Questions at an antibody interface with 4-carboxymuconolactone decarboxylase

The target is 4-carboxymuconolactone decarboxylase from Pseudomonadota, and the stretch used here may be only one domain of it.

Target sequence: MDKQQYEIGLKMRKEVLGAEYVERSLASADDFNRDFQQMVTEYCWGGTWGRGVLAKQQRSILNLGMLAALNRMHEFELHFRGAIRNGLTLDELKEVLLQIAVYCGIPAGVEAFRTARKVVDEMKAQGGKP

Starting antibody Fv, VH and VL, each chain numbered sequentially: VH: DVQLQESGPSLVKPSQTLSLTCSVTGDSISIDRWSWIRKFPGNRLEYMGYVAGGGVTSYNPSLKSRISITRDTSKNQYYLDLNSVTTEDTATYYCANLLKAYWGQGTLVTVSA VL: DIVLTQSPATLSVTPGNSVSLSCRASQSVFYRLHWYQQKSHESPRLLIKAADELQSGIPSRFSGSGSGTDFTLSINSVETEDFGMYFCQQSLYSPLTFGGGTKLEIK

Predicted structure:
Amino acid sequence: MDKQQYEIGLKMRKEVLGAEYVERSLASADDFNRDFQQMVTEYCWGGTWGRGVLAKQQRSILNLGMLAALNRMHEFELHFRGAIRNGLTLDELKEVLLQIAVYCGIPAGVEAFRTARKVVDEMKAQGGKP
Amino acid sequence: DVQLQESGPSLVKPSQTLSLTCSVTGDSISIDRWSWIRKFPGNRLEYMGYVAGGGVTSYNPSLKSRISITRDTSKNQYYLDLNSVTTEDTATYYCANLLKAYWGQGTLVTVSA
Amino acid sequence: DIVLTQSPATLSVTPGNSVSLSCRASQSVFYRLHWYQQKSHESPRLLIKAADELQSGIPSRFSGSGSGTDFTLSINSVETEDFGMYFCQQSLYSPLTFGGGTKLEIK
């Protein structure tokens, strides 16, 4: 484990996805998946999000496009919530959804808009908190 | 500790360009969005825009034809240029990271003949 | 642009009394409404993030509530150090916008 990269990754993961969510994910880790959770934090979050050439908001936009294209819609929902937390506005996110619809096809765009609506509606029901 | 500090002239003549520098210590300007905000006499705050990673910018439409926000990552500084100023541009100018709630101390810029 | 309307414009209070400051948005900003304090000759200081999240180092006499279009900043037992300007700010729609402010002053 690169401890410095892990610490950068943990900070970034919490800033983007929310500290409570991340803490629950790590607390639920056991002998079976602990190494995977460490890899996610260190390699994924520490290895890319902390690099600085792209702002974390730009990385969120990129991830939403890739996840929609790959039809990884559970991860898309997680990162859509993270994009909102990360400071993207809804009008910016609408543009992302439109780009997905054009470049990934209308069916993928419909699913992305449906998932986005689900997140927005859940935030309204919870007083706007993710 | 993160610190932001504005610098530049305190007096600018009408029709000239207002130019300010924000020096950032304790955090990298290349990872996040870094903004300029101004406060007019009478306590009205206006968001002006940001610069982010890759030099990407976003500007308040009310200023779009006059504003430019740039950066120099080697100096960890970012800049405001506001063209064709009038006396209505007199304000205290702040640099800030709004997501993290970092603010500079502010610098008053007066536009007068 | 999202318009944030703060009321009252000025609020005079005797130290020790409690006050509430209102911020109304022209359309829903969900929870993306933040409260700042600004004293004379100082930069804005974030008090409350996301409608109700008290920031570290801010006294517990400050609290926030509301969602959507109607938000309230409450100060229980105002102290002399609390006098100054209070601004709300929304971060859901571009451009980011601030309210017109409420001046809290000694009665």
């Amino acid at each position: 484990m690169d401890k410095q990269q892990y610490e950068i990754g943990l900070k970034m993961r919490k800033e983007v996805l929310g500290a409570e969510y991340v803490e629950r994910s790590l607390a639920s880790a056991d002998d079976f998946n602990r190494d995977f959770q460490q890899m996610v934090t260190e390699y994924c979050w520490g290895g890319t999000w902390g690099r600085g050439v792209l702002a974390k908001q730009q990385r969120s936009i990129l991830n939403l496009g890739m996840l929609a294209a790959l039809n990884r819609m559970h991860e898309f929902e997680l990162h859509f919530r993270g994009a909102i937390r990360n400071g993207l506005t809804l009008d910016e996110l609408k543009e992302v959804l439109l780009q997905i619809a054009v470049y990934c096809g209308i069916p993928a765009g419909v699913e992305a808009f449906r998932t986005a609506r689900k997140v927005v509606d859940e935030m309204k029901a919870q007083g706007g908190k993710p | 500790d993160v610190q932001l500090q504005e610098s530049g002239p305190s007096l600018v003549k009408p029709s000239q360009t207002l130019s300010l520098t924000c020096s950032v210590t304790g955090d990298s300007i290349s990872i996040d969005r870094w903004s300029w905000i101004r406060k007019f006499p009478g306590n009205r705050l206006e968001y002006m825009g940001y610069v982010a990673g890759g030099g990407v910018t976003s500007y308040n439409p009310s200023l779009k034809s006059r504003i430019s926000i740039t950066r120099d990552t080697s100096k960890n500084q970012y800049y405001l240029d506001l063209n064709s100023v009038t006396t209505e541009d007199t304000a205290t100018y702040y640099c800030a990271n709004l997501l993290k709630a970092y603010w500079g101390q502010g610098t008053l810029v007066t536009v007068s003949a | 642009d999202i318009v944030l309307t703060q009321s009252p414009a000025t609020l005079s209070v005797t130290p020790g009394n409690s006050v509430s400051l209102s911020c109304r948005a022209s359309q829903s900003v969900f929870y993306r409404l933040h409260w700042y304090q600004q004293k004379s000759h100082e930069s804005p200081r974030l008090l409350i993030k996301a409608a109700d999240e008290l920031q570290s180092g801010i006294p517990s006499r400050f609290s926030g509530s509301g969602s959507g279009t109607d938000f309230t900043l409450s100060i229980n037992s105002v102290e002399t150090e609390d006098f100054g300007m209070y601004f709300c700010q929304q971060s859901l729609y571009s451009p980011l916008t601030f309210g017109g402010g409420t001046k809290l002053e000694i009665k």

Every structure and every binding effect described below is a computed prediction, not a laboratory measurement.

Begin in CDR-H1 of VH, with the starting antibody as the working design. What does p.Ser30Asn do, trading a small polar side chain for a larger one?

Result: the mutant comes out level with the working design in the prediction, so the working design stays as it is. The side chain of Ser30 hydrogen-bonds to the backbone of the target's Gly52 and also rests against that residue. Asn30 keeps the packing but loses the hydrogen bond. That bond probably contributes little here.

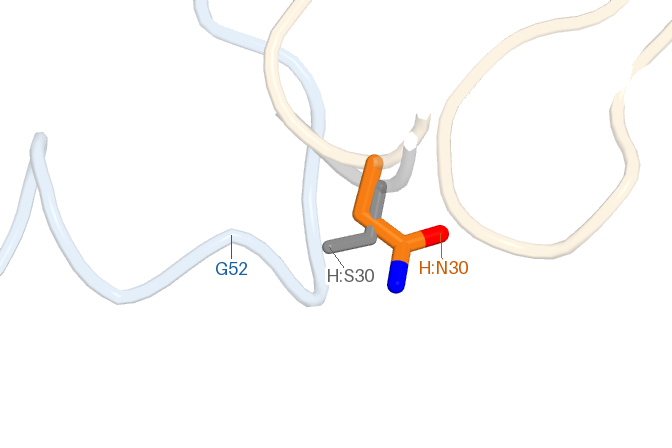
VH p.Ser30Asn beside the target's Gly52, with the old side chain in gray, the new one in orange and the target in blue. Each close-up shows one of several predicted models, with close polar atoms joined by dashes; the text counts only contacts that most of the models share.

Two positions along in VH, what if the acid grows by one carbon, as in p.Asp32Glu?

Result: neither ahead nor behind, the mutant matches the working design in the prediction and is not carried forward. Asp32 forms a salt bridge with the target's Lys56 and a hydrogen bond to its Gln57. Glu32 keeps the salt bridge, drops the hydrogen bond and comes close to the target's Glu15, which is also negative. The preserved charge pairing may be why so little changes.

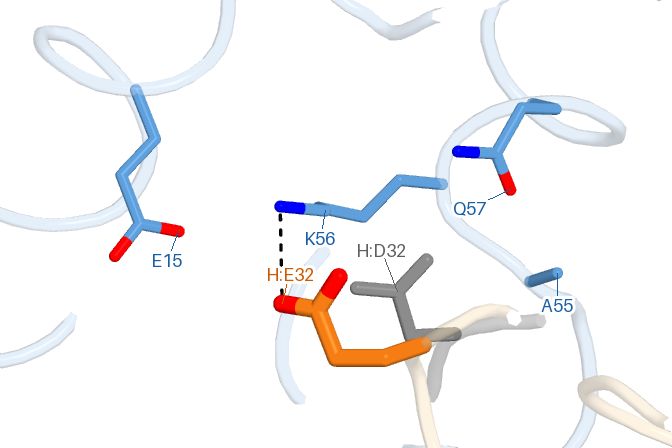
VH p.Asp32Glu, drawn with the target's Glu15, Ala55, Lys56 and Gln57.

Now move to CDR-H2. What happens when a glycine gains a small polar side chain, through p.Gly53Ser in VH?

Result: this mutant comes out ahead in the prediction, and its mutation becomes part of the working design. The contacts don't explain why. The backbone of Gly53 hydrogen-bonds to the target's Gln58, whereas Ser53 only grazes Val53, Leu54, Ala55 and Gln58. Nearby, VH Ser30 loses its packing on Gly52, Ile31 its backbone pairing with Lys56, and Asp32 its hydrogen bond to Gln57.

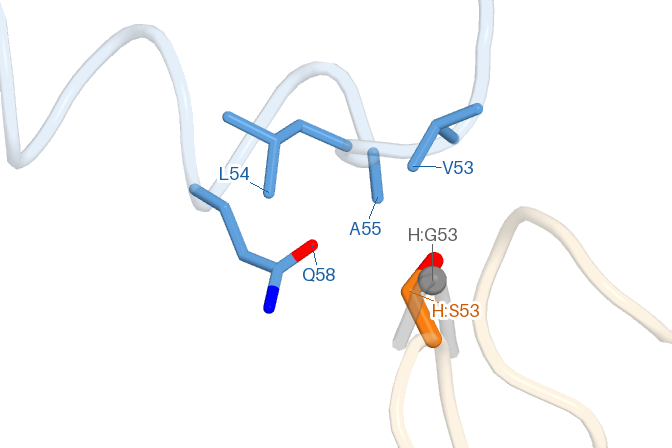
VH p.Gly53Ser, drawn with the target's Val53, Leu54, Ala55 and Gln58.

Turn to VL and its CDR-L3. Can a flexible, positively charged chain stand in for an aromatic ring, as p.Tyr93Lys asks?

Result: the mutant falls far behind in the prediction, and the working design is kept. Tyr93 packs against the target's Leu90. With Lys93 the modelling settles on no reliable placement, so there are no new contacts to compare. A plausible reason is that greasy Leu90 loses an aromatic partner and is offered a charged one.

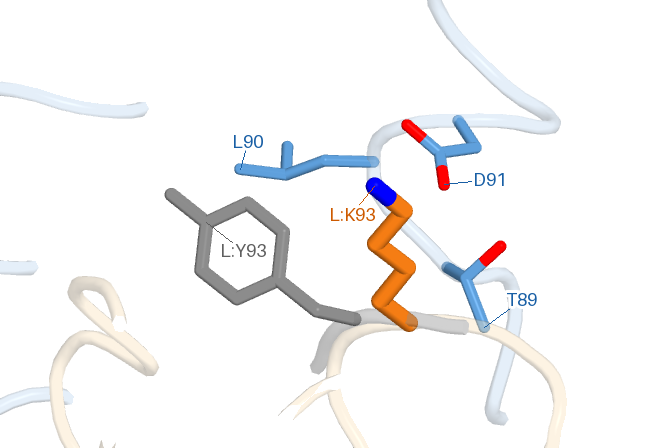
VL p.Tyr93Lys, drawn with the target's Thr89, Leu90 and Asp91.

In CDR-L1 of VL, does p.Tyr31Arg, another exchange of a ring for a positive charge, fare any differently?

Result: it too comes out far behind in the prediction, leaving the working design unchanged. Tyr31 lies against the target's Met123, Gly128 and Lys129. The model of the Arg31 mutant is too uncertain to show what replaces those contacts. Losing the broad aromatic surface is the likely problem.

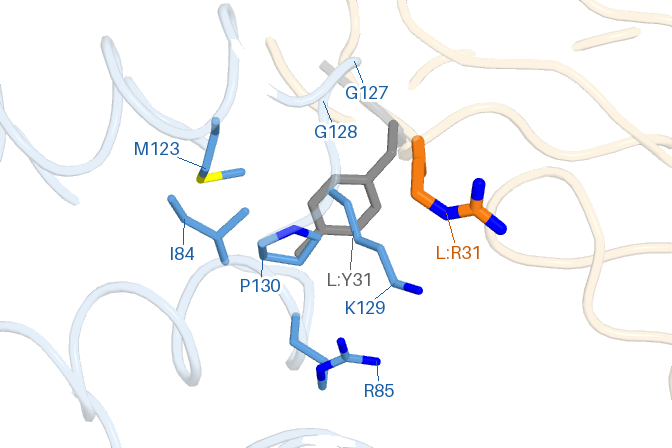
VL p.Tyr31Arg, drawn with the target's Ile84, Arg85, Met123, Gly127, Gly128, Lys129 and Pro130.

Back in CDR-H1 of VH, suppose an arginine becomes a polar but uncharged glutamine. What does p.Arg33Gln do?

Result: in the prediction the mutant lands far behind, and the mutation is dropped. Arg33 packs on the target's Gln57 and forms a salt bridge with its Glu92. For Gln33, no trustworthy arrangement emerges. Glutamine has no positive charge with which to answer Glu92, and that is probably what hurts.

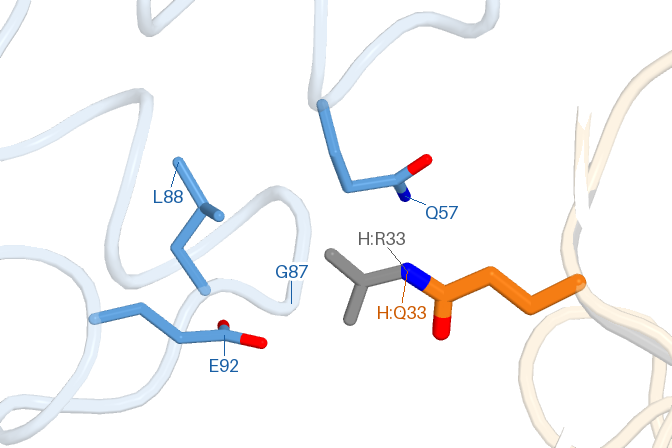
VH p.Arg33Gln laid onto the earlier design's pose, drawn with the target's Gln57, Gly87, Leu88 and Glu92.

What if the phenylalanine in CDR-L1 of VL becomes a flexible, still greasy methionine, p.Phe30Met?

Result: there is nothing to separate this mutant from the working design in the prediction, so Phe30 remains. Phe30 packs on the target's Leu90, Val120, Met123 and Lys124. Met30 gives up Leu90, keeps the other three and adds Gly128. Elsewhere, VH Tyr50 gains a hydrogen bond to Glu92, and VL Ser94 now packs on Asp91. Methionine is probably long and greasy enough to cover most of the same patch.

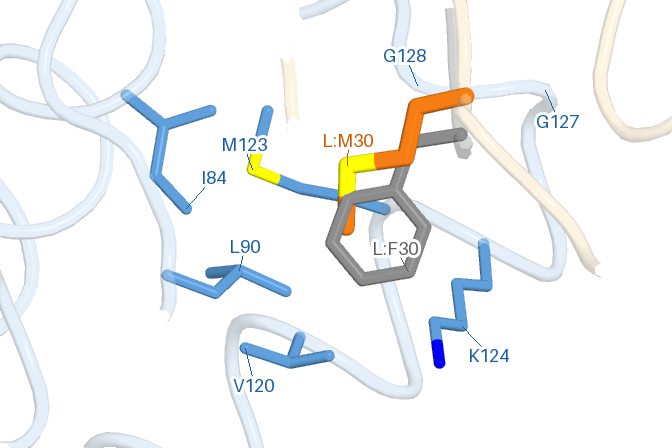
VL p.Phe30Met, drawn with the target's Ile84, Leu90, Val120, Met123, Lys124, Gly127 and Gly128.

Return to VH position 33. Would a greasy side chain serve there, as in p.Arg33Leu?

Result: far behind again in the prediction, and Arg33 stays in the working design. The contacts at stake are the same, packing on the target's Gln57 and the salt bridge with Glu92. Once more the modelled pose is too doubtful to read. Leucine and glutamine differ in polarity but both lack arginine's charge, which points to the pairing with Glu92.

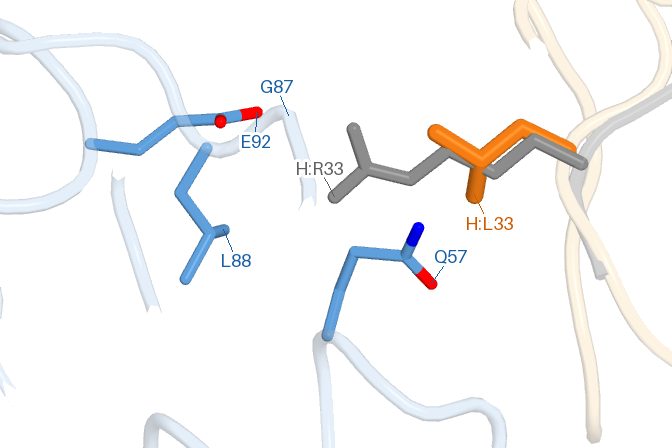
VH p.Arg33Leu, drawn with the target's Gln57, Gly87, Leu88 and Glu92.

And VL position 31, if the replacement is greasy and uncharged, as in p.Tyr31Ile?

Result: the mutant comes out far behind in the prediction, and the working design keeps its tyrosine. Tyr31 again gives up its packing on the target's Met123, Gly128 and Lys129, with no dependable model of what Ile31 does instead. Since isoleucine carries no charge, charge alone can't account for both failures here. What arginine and isoleucine share is the missing aromatic ring.

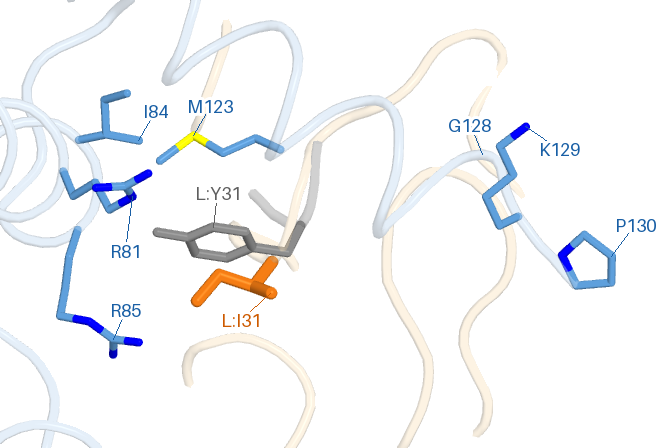
VL p.Tyr31Ile, drawn with the target's Arg81, Ile84, Arg85, Met123, Gly128, Lys129 and Pro130.

Also in CDR-L1 of VL, what does a very large aromatic side chain do in place of a small serine, p.Ser28Trp?

Result: the mutant is plainly behind in the prediction, though not by the widest of margins, and it is set aside. Ser28 makes only slight contact with the target's Lys124, so there is little to lose. The placement of Trp28 is unreliable, but its bulk may be hard to accommodate.

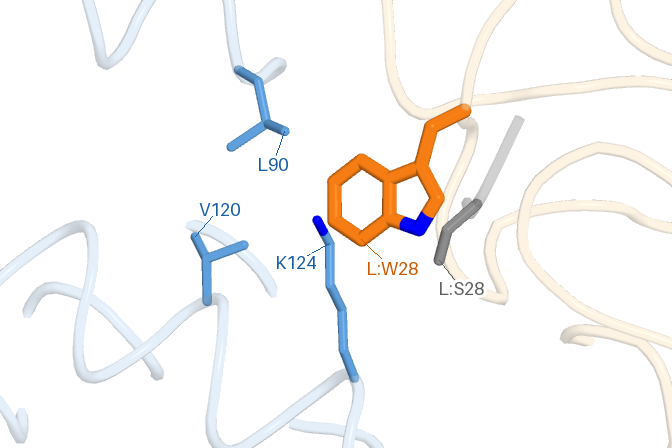
VL p.Ser28Trp, drawn with the target's Leu90, Val120 and Lys124.

At VL position 30, does length suffice if the side chain is polar? The mutation is p.Phe30Gln.

Result: it comes out far behind in the prediction, and Phe30 is retained. Phe30 packs on the target's Leu90, Val120, Met123 and Lys124, while Gln30 yields no firm pose. Glutamine is similar in length to methionine, so its polarity is the likelier fault against this largely greasy patch.

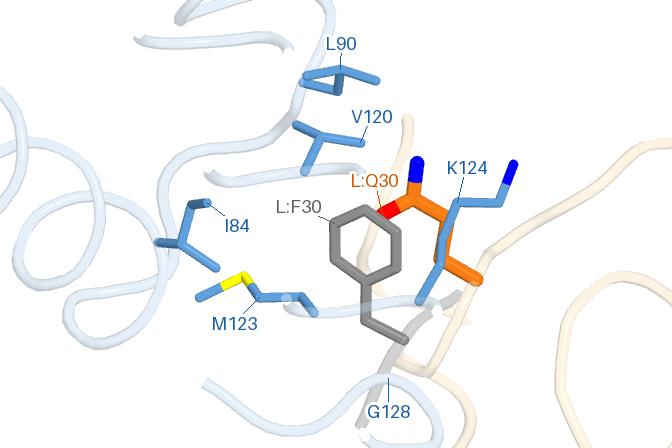
VL p.Phe30Gln, drawn with the target's Ile84, Leu90, Val120, Met123, Lys124 and Gly128.

In CDR-L3 of VL, what follows from lengthening a small polar side chain, p.Ser91Gln?

Result: ahead in the prediction, this mutant becomes the working design. Ser91 just touches the target's Thr89; Gln91 lightly touches Gly87 as well. Around it, VL Tyr31 gains a backbone pairing with Gly127, and VL Arg32 packs on Arg85 but loses its hydrogen bond to the backbone of Leu88. The longer side chain's extra reach may help, though such light contacts explain the gain only weakly.

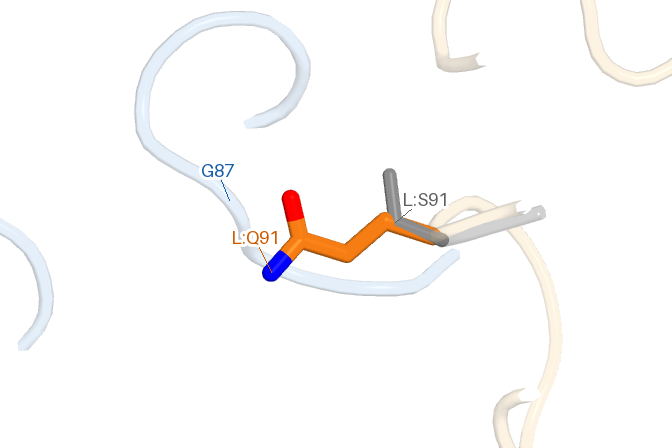
VL p.Ser91Gln, drawn with the target's Gly87.

Next, CDR-L2 of VL. What happens when p.Ala50Trp puts the largest side chain where one of the smallest was?

Result: the mutant drops far behind in the prediction, and Ala50 stays. The backbone of Ala50 hydrogen-bonds to the target's Lys129. No confident model shows whether Trp50 can still do so. The likely difficulty is sheer size, which may disturb the close approach of the backbone.

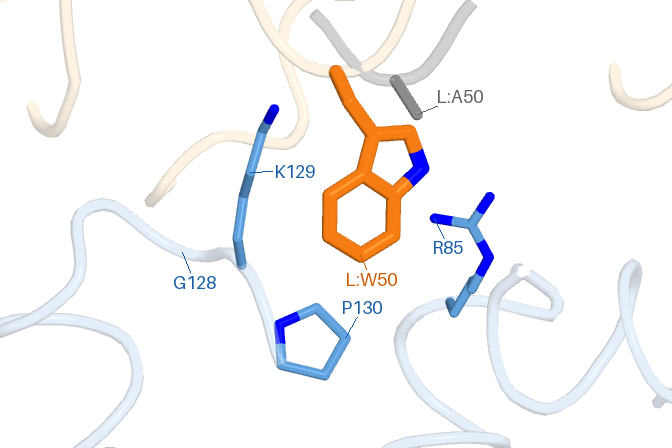
VL p.Ala50Trp, drawn with the target's Arg85, Gly128, Lys129 and Pro130.

In CDR-L1 of VL, what if a long charged side chain gives way to a compact greasy one, p.Arg32Ile?

Result: the mutant comes out ahead in the prediction, and Ile32 is carried forward. The side chain of Arg32 hydrogen-bonds to the backbone of the target's Ile84 and Arg85 and packs on both. Ile32 keeps only the packing on Ile84, while VL Tyr31 gains packing on Met123. Fewer contacts, yet a better prediction: greasy against greasy may simply suit Ile84 better.

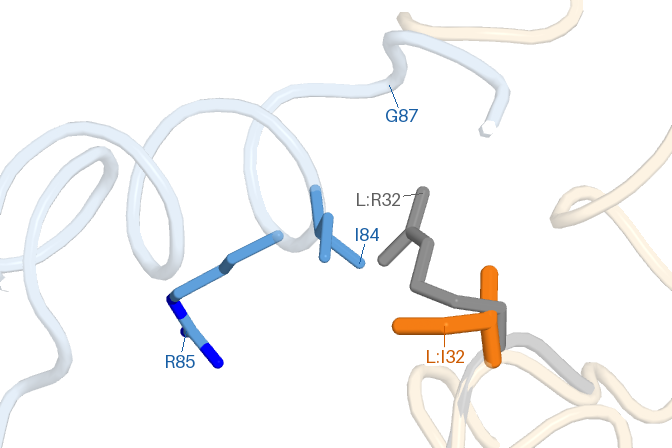
VL p.Arg32Ile, drawn with the target's Ile84, Arg85 and Gly87.

Does VL position 30 accept a shorter, branched greasy side chain, p.Phe30Leu?

Result: this mutant is plainly behind in the prediction, so the working design holds on to Phe30. Of the four target residues that Phe30 packs on, Leu30 keeps Met123 and Lys124 but loses Leu90 and Val120. Leucine is greasy but smaller, and probably covers too little of the patch.

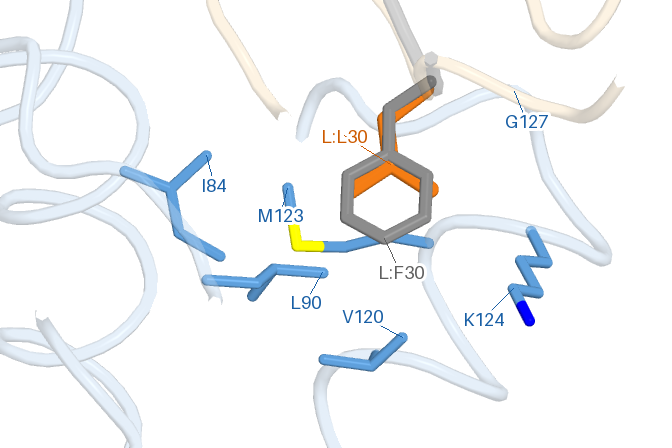
VL p.Phe30Leu, drawn with the target's Ile84, Leu90, Val120, Met123, Lys124 and Gly127.

In CDR-L2 of VL, can an aromatic ring replace an acid, as in p.Asp52Tyr?

Result: far behind in the prediction, the mutant is not kept. Asp52 forms a salt bridge with the target's Lys129; Tyr52 merely packs on it. VL Glu53 also loses its salt bridge with Lys129, and VL Ala50 its backbone hydrogen bond there. VH Ile31 no longer packs on Val53. New packing of VH Leu99 on Gly87 and VL Tyr31 on Pro130 doesn't make up for this. The missing negative charge is the probable cause.

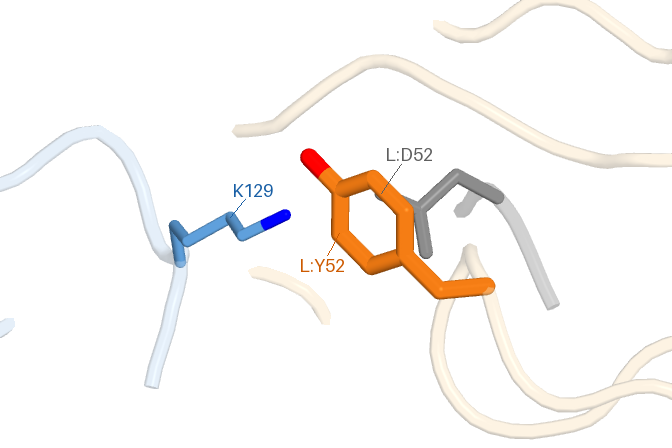
VL p.Asp52Tyr, drawn with the target's Lys129.

Finally, in CDR-H1 of VH, what does trimming one carbon do, p.Ile31Val?

Result: the prediction puts the mutant on a par with the working design, which stays unchanged. Ile31 packs on the target's Val53, and Val31 packs on both Val53 and Ala55. The two side chains are close in size and equally greasy, which fits the small effect.

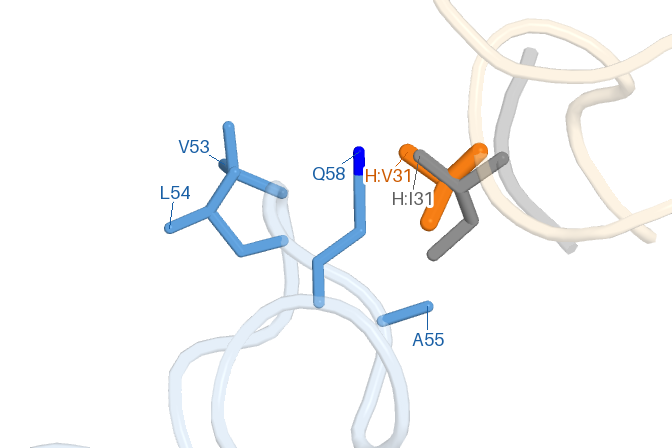
VH p.Ile31Val, drawn with the target's Val53, Leu54, Ala55 and Gln58.

The best design overall therefore carries VH p.Gly53Ser, VL p.Ser91Gln and VL p.Arg32Ile, and comes out far ahead of the starting antibody in the prediction.

Final design, VH and VL: VH: DVQLQESGPSLVKPSQTLSLTCSVTGDSISIDRWSWIRKFPGNRLEYMGYVASGGVTSYNPSLKSRISITRDTSKNQYYLDLNSVTTEDTATYYCANLLKAYWGQGTLVTVSA VL: DIVLTQSPATLSVTPGNSVSLSCRASQSVFYILHWYQQKSHESPRLLIKAADELQSGIPSRFSGSGSGTDFTLSINSVETEDFGMYFCQQQLYSPLTFGGGTKLEIK

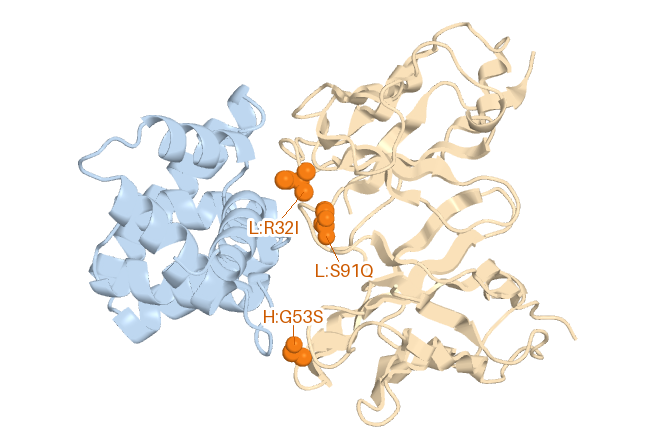
The whole final complex, with the target in pale blue, the binder in pale orange and the side chains that differ from the start as orange spheres.

What, then, does this target want from a binder? The predictions favor a positive charge at VH position 33, facing the target's Glu92; neither a polar nor a greasy uncharged substitute holds up. They favor a negative charge at VL position 52, facing Lys129. VL Glu53 also pairs with Lys129, but it was never mutated on its own.

The VL aromatics matter too. Tyr31 and Tyr93 look best left as tyrosines, though only lysine was tried at 93. Position 30 wants a sizeable greasy side chain: phenylalanine and methionine come out level, leucine behind and glutamine far behind, with leucine tested in a later version of the design. At position 32, beside Ile84, isoleucine is favored over arginine.

Small changes at VH positions 30, 31 and 32 make little predicted difference. Serine at VH position 53 and glutamine at VL position 91 are favored, but their contacts give little reason why. The predictions advise against tryptophan at VL positions 28 and 50, and against giving up the charges that face Glu92 and Lys129. Whether any of these designs really binds remains unknown.